Mutating a minibinder against acyl-CoA thioesterase

The binder covers a surface of acyl-CoA thioesterase from Pseudomonadota made of an N-terminal strand, a neighbouring strand, two helices and adjoining loops. Hydrophobic side chains there are flanked by acidic ones. The binder has 75 residues and meets this surface mainly through its first two helices. Every structure and binding outcome here comes from computation, not experiment.

Target sequence: MKEIYSTTVALRWGDMDQIGHVNNTVYFRCFEQARVEWIALFPESADNNPAYVVIVHTECSFLKELKAPGVVEIKVLAGEVGRSSLVQKYEMRRTDAPEVLVATGSAKMVWVSPETGRSTPIPDCFKGTLGTQE

Starting binder: SEEEARAVYNALARALAKIIARELKEKGIKDSKAKIQIYSLLLEFLQEARKMSPDEIYEVFLKYEEKILKAFEKQ

Folding the sequences together gives this model.
């Protein structure tokens, strides 16, 4: 799988539950941050009345417990690419312990026309940054 | 700093995407294969400039700005 983006997300003390570990829902918010940043790279995705993205499936495997505060790196990889859909894969690591894979995840994204409510092909701007699967 | 480097990286990635979008519109390029090939230069920047210092990221940006504009000269 090809890495198409990476970013970092801060973990705050308030992200921990009463057991003293980062709550499982925070992992999904970290993946979402990386996904939104990748989408936002393309100004035409906002300007041209373009198809917008809906998430139809998401998952996370929690491999190591996290504590806050700290910073995690999220690597975004291109998984399966369909006509109107993309599966993004995620890898989460702490920046101060990059050799340890803390979590993996995925999100299935579908591009939808705001005019018709139906799925549309992935816009060319995103296809160029997915790397060819051929 | 890492925070400064990340900010520069994201800002310059967005700048390249804006250059591509502007040139596509101004030149009227609608062929999907051509658009995909030009946007793939942004992926190359994202991968090459990753985890570099702000100064190094700027140098890579200038390299890809030139590559992108040159790709449009061939259209």
């Amino acid at each position: 799988m090809k890495e198409i983006y990476s970013t970092t997300v801060a973990l705050r003390w308030g992200d921990m539950d009463q057991i003293g570990h980062v709550n499982n829902t925070v992992y999904f918010r970290c993946f979402e941050q990386a996904r939104v940043e990748w989408i936002a790279l393309f100004p035409e995705s906002a300007d041209n009345n373009p198809a917008y993205v809906v998430i139809v499936h998401t998952e996370c495997s929690f491999l190591k417990e996290l504590k806050a505060p700290g910073v995690v790196e999220i690597k975004v990889l291109a998984g399966e690419v369909g006509r109107s859909s993309l599966v993004q894969k995620y890898e989460m690591r702490r920046t101060d312990a990059p050799e340890v894979l803390v979590a993996t995840g995925s999100a299935k994204m579908v591009w939808v026309s705001p005019e018709t409510g139906r799925s549309t092909p992935i816009p060319d701007c995103f296809k160029g940054t997915l790397g060819t699967q051929e | 700093s890492e925070e400064e480097a990340r900010a520069v990286y994201n800002a310059l990635a967005r700048a390249l995407a804006k250059i591509i979008a502007r040139e596509l519109k101004e030149k009227g390029i609608k062929d999907s294969k051509a658009k995909i090939q030009i946007y793939s230069l942004l992926l190359e920047f994202l991968q090459e400039a990753r985890k570099m210092s702000p100064d190094e990221i700027y140098e890579v940006f200038l390299k890809y700005e030139e590559k992108i504009l040159k790709a449009f000269e061939k259209q």

Each variant is built from, and compared with, the working design, initially the starting binder.

K35R/S40A alters helix 2, where binder K35 forms a salt bridge with target D124 and binder S40 grazes target G128. Predicted affinity comes out about even, and neither mutation is kept. Arginine preserves the bridge and alanine the slight contact, which probably explains the tie.

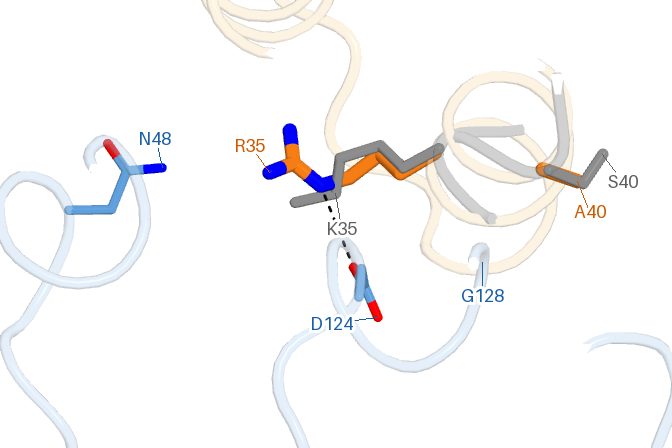
K35R/S40A near target N48, D124 and G128, with old side chains gray, new ones orange and target residues blue. Dashes in these pictures mark polar contacts in a single prediction; the description keeps to bonds found in a majority of the models.

In K18R/Y39F, the old lysine rests on target P43, while the tyrosine lies against target F42 and C125 and hydrogen-bonds to E44. The modelled complex seems far more loosely bound, and the variant is dropped. It has no reliable pose to inspect. Losing the tyrosine hydroxyl may matter, but the two mutations are not separated.

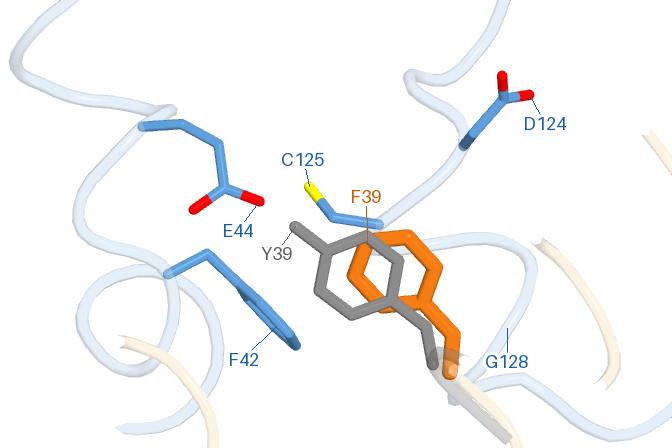
Y39F overlaid on the earlier pose, near target F42, E44 and C125.

Y39L/S40H replaces the same tyrosine and the serine beside target G128. On this prediction, binding would be far weaker, so the working design stands. The binder's placement is uncertain. Leucine may fill the ring's space poorly, or histidine may crowd the target helix.

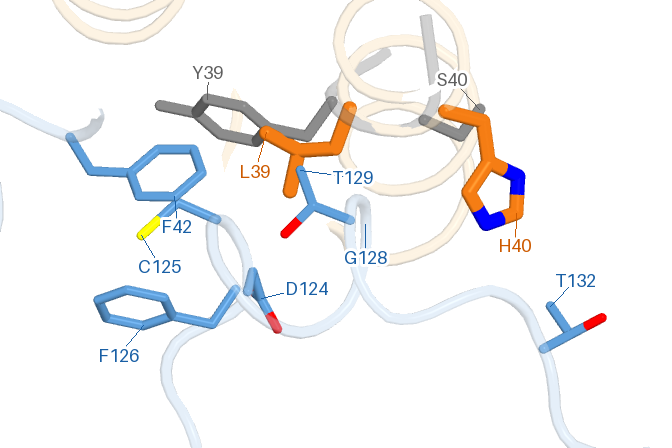
Y39L/S40H overlaid on the earlier pose, near target F42, C125 and G128.

R6L/I36F/R50E changes an arginine hydrogen-bonded to target T8, an isoleucine against target D124 and K127, and a loop arginine that pairs with target E3 and E73 and bonds to S6. Computed affinity falls far behind, and none is kept. No dependable pose emerges. Glutamate facing two acids is a plausible cause, though the other mutations may contribute.

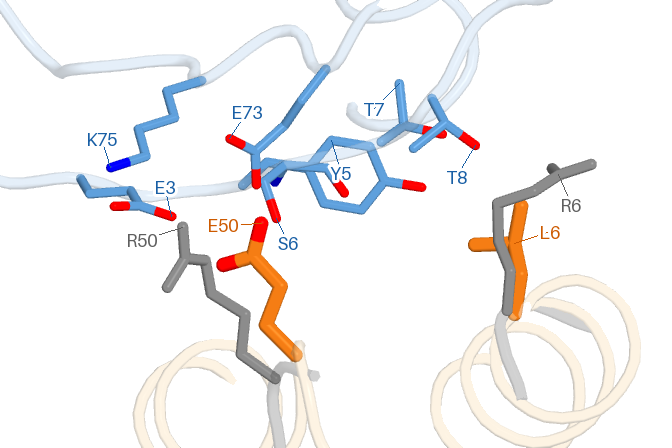
R50E and R6L overlaid on the earlier pose, near target E3, T8 and E73.

E2I/E3W replaces two helix 1 glutamates that have no consistent target contact. The modelled complex seems more tightly bound, and this becomes the working design. The isoleucine meets target T8 and T95, and the tryptophan covers target T8, V9, A10 and V71. Binder A17 also gains contact with target F42. The larger nonpolar side chains probably help by extending the buried surface along the strand.

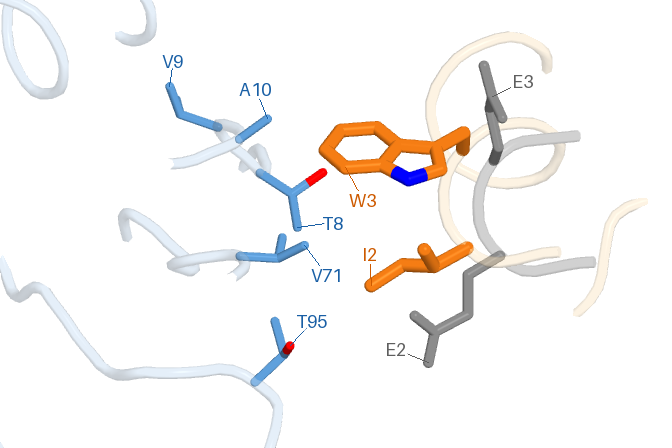
E2I/E3W with target T8, V9, A10, V71 and T95.

In N10D/R14A/I36N, the original asparagine hydrogen-bonds to target Y5, the arginine touches target L41 and bonds to the A40 backbone, and the isoleucine meets target D124 and K127. Binding is predicted to be far weaker, and the variant is discarded. With no trustworthy pose, the cause is open: alanine cannot reach as arginine does, and aspartate adds negative charge near an acidic surface.

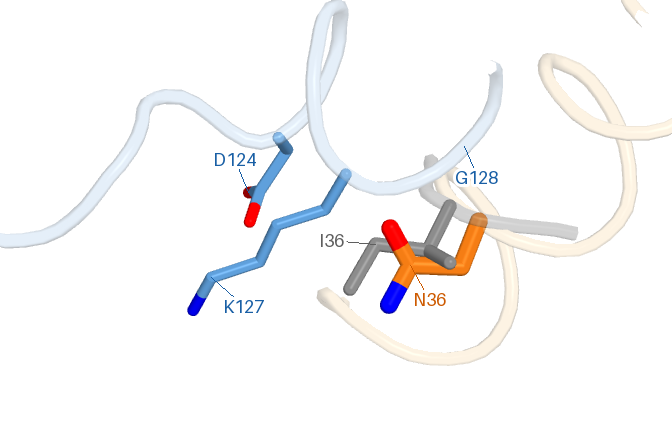
I36N overlaid on the earlier pose, near target D124, K127 and G128.

N10F/L43V changes the asparagine bonded to target Y5 and a helix 2 leucine touching target I4 and T129. Predicted affinity comes out behind, and both are dropped. Phenylalanine trades the hydrogen bond for contact with target E37, A40 and L41, while valine retains only T129. Binder R6, I36 and L42 each lose a contact as others form, suggesting an unhelpful shift in the fit.

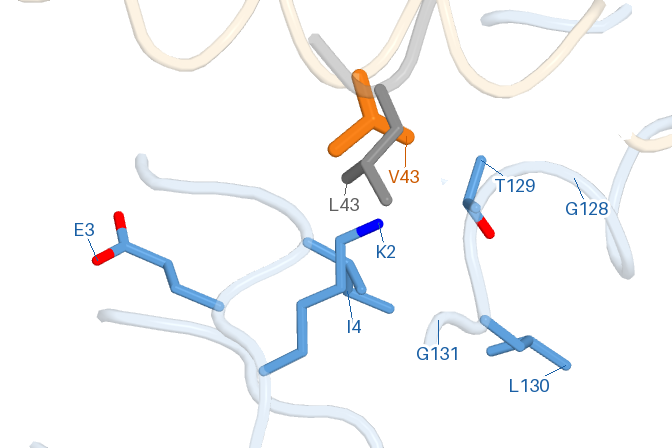
L43V with target I4, G128 and T129.

A21P/L46I replaces a helix 1 alanine that skims target E44 and a helix 2 leucine now resting on target Y5. The computed complex seems far more loosely bound, so neither is retained. Isoleucine only brushes target I4 and Y5, and binder I2, W3 and R14 lose contacts. Proline, still marginal at target E44, may distort its helix, while the β-branched isoleucine may fit less well than leucine.

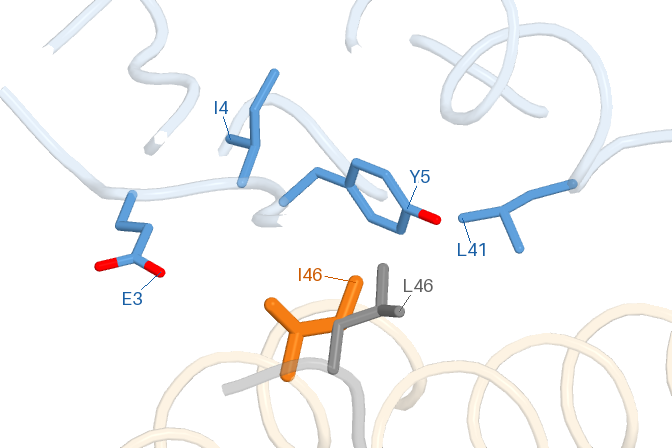
L46I with target I4, Y5 and L41.

K18N/K51E changes a lysine lightly touching target P43 and a loop lysine that pairs with target E73 close to K75. On this prediction, binding would be far weaker, and the variant is set aside. The glutamate bridges to target K75, but binder I2, R14 and A17 lose their respective contacts with target T8, A40 and F42. The new charge pair apparently cannot offset those losses.

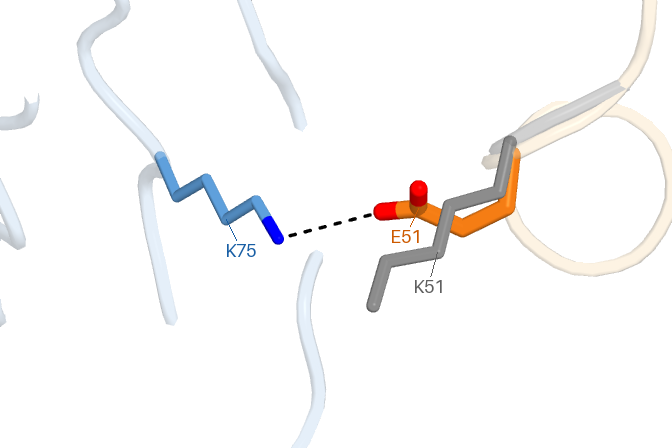
K51E beside target K75, with the old binder overlaid on the new pose.

S32R/R50D replaces a serine hydrogen-bonded to target D124 and the arginine bridging target E3 and E73. Expected affinity lands far behind, leaving the working design unchanged. The pose is unresolved. Both variants with an acid at binder position 50 fare badly, which suggests repulsion, although neither isolates it.

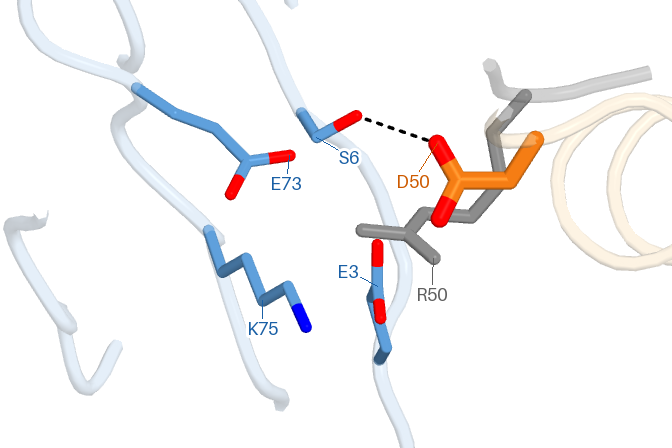
R50D with target E3, S6, E73 and K75.

K18R/K51Y returns to the lysines beside target P43 and E73. The modelled complex seems about as tightly bound, and the pair is not adopted. Arginine settles against target P43, and tyrosine touches and hydrogen-bonds to target E73, which loses its bridge to binder R50. A neutral donor thus seems an adequate partner for this acid. Tolerance of K18R here also points toward Y39F as the problem in K18R/Y39F.

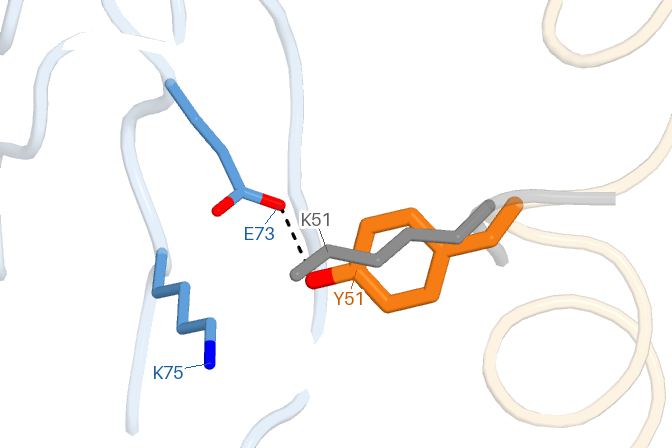
K51Y with target E73 and K75.

In R6Q/Y9R/K35R, the old arginine touches target T8, the tyrosine lies on target Y5, and the lysine bridges target D47 and D124. Binding is predicted to be stronger, and all three enter the working design. Binder Q6 hydrogen-bonds to target S6 and E73, binder R9 bonds to the side chain and backbone of target S6, and binder R35 holds target D124. Binder I2 loses its contacts. Since K35R was earlier part of a tie, the new bonds along the strand are the likelier source of the gain.

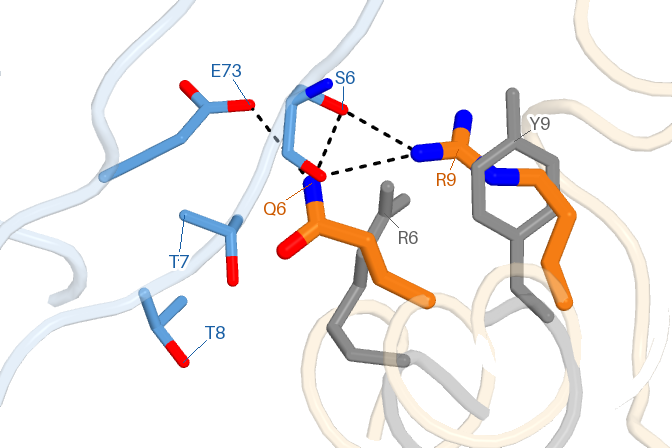
R6Q and Y9R near target S6, T7, T8 and E73, with the old binder overlaid on the new pose.

A21S/S40A changes an alanine just reaching target P43 and a serine against target G128. Computed affinity comes out roughly level, and neither is carried forward. Binder S21 contacts target P43 and A46, and the new alanine stays against target G128. Both sites seem to accept either small side chain.

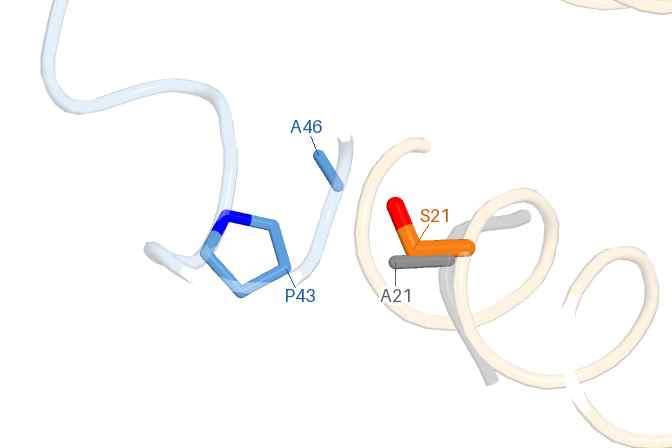
A21S with target P43 and A46.

I36K/Y39R replaces the isoleucine on target D124 and K127 and the tyrosine on target F42 and C125. The predicted complex seems far looser, and the variant is dropped. Arginine still touches target F42, bridges to E44 and bonds to the L41 backbone, but leaves C125. Lysine makes only glancing contacts, and binder R35 loses target D124. The added polar bonds probably cannot repay a poorer fit against that target helix.

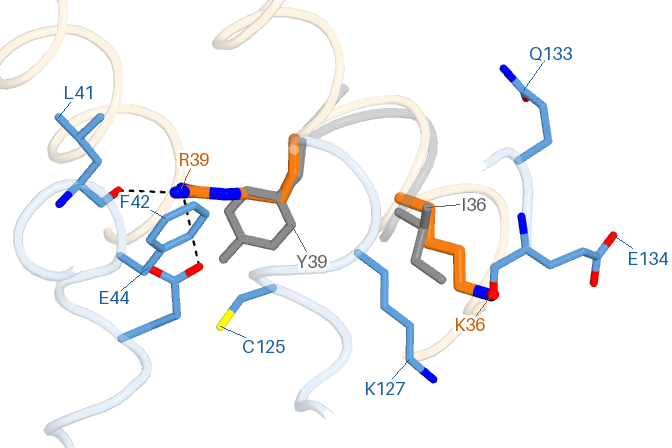
I36K/Y39R with target L41, F42, E44, C125 and K127.

I36Q/L43G changes the same isoleucine and the leucine touching target I4 and T129. On this prediction, binding would be stronger, and the variant becomes the working design. Glutamine hydrogen-bonds to target D124 while lying along K127 and G128, and glycine hardly reaches T129. Binder R35 gains target N48, and binder Y39 gains target G128. Glutamine may offer a mix of reach and neutral polarity that phenylalanine, asparagine and lysine lack. Glycine may let the helix settle closer, or may simply be tolerated.

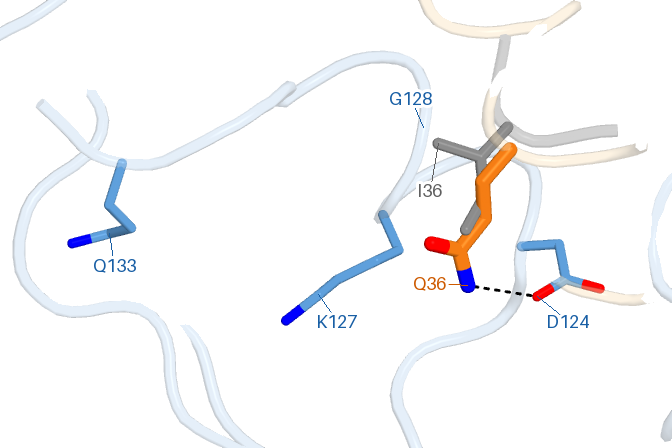
I36Q with target D124, K127 and G128.

R14K/A21E/L42G replaces an arginine on target L41, an alanine on target P43 and A46, and a leucine on target F42 and T129. Predicted affinity comes out far behind, and none is kept. Lysine makes only faint contact, glycine has no lasting partner, and glutamate touches target F42 but sits beside the like-charged E44. Binder R35 also loses target A46 and N48. Lost hydrophobic contact and charge repulsion probably both contribute.

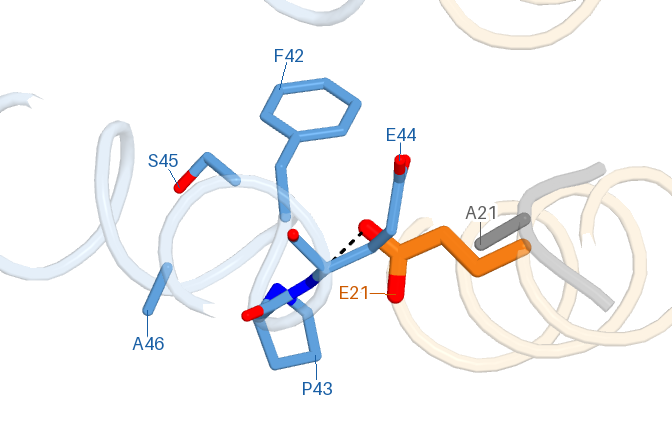
A21E with target F42, P43, E44 and A46.

The best design overall carries E2I/E3W/R6Q/Y9R/K35R/I36Q/L43G. It is predicted to bind far better than the start, with a confidently modelled interface.

Final binder: SIWEAQAVRNALARALAKIIARELKEKGIKDSKARQQIYSLLGEFLQEARKMSPDEIYEVFLKYEEKILKAFEKQ

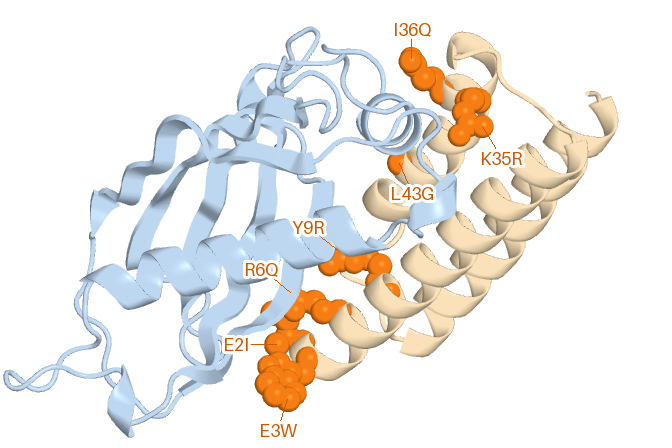
The whole final complex, with the target pale blue, the binder pale orange and side chains that differ from the start as orange spheres.

Along the target's N-terminal strand, the predictions favor a large aromatic at binder position 3 against target T8, and hydrogen-bonding side chains at positions 6, 9 and 10 facing target Y5, S6 and E73. Over target L41, F42, C125 and T129, they favor keeping the binder's long R14, aromatic Y39 and hydrophobic L42. Target D124 is best served by binder S32, a positive residue at 35 and glutamine at 36, and target E3 by arginine at binder position 50. Small residues suit binder positions 21 and 40, and position 43 can do without a side chain, at least alongside Q36.

The predictions disfavor acids at binder positions 10, 21, 50 and 51, proline within helix 1, and replacing binder Y39 or stripping L42. Every variant combines mutations, so these preferences for single positions remain inferences.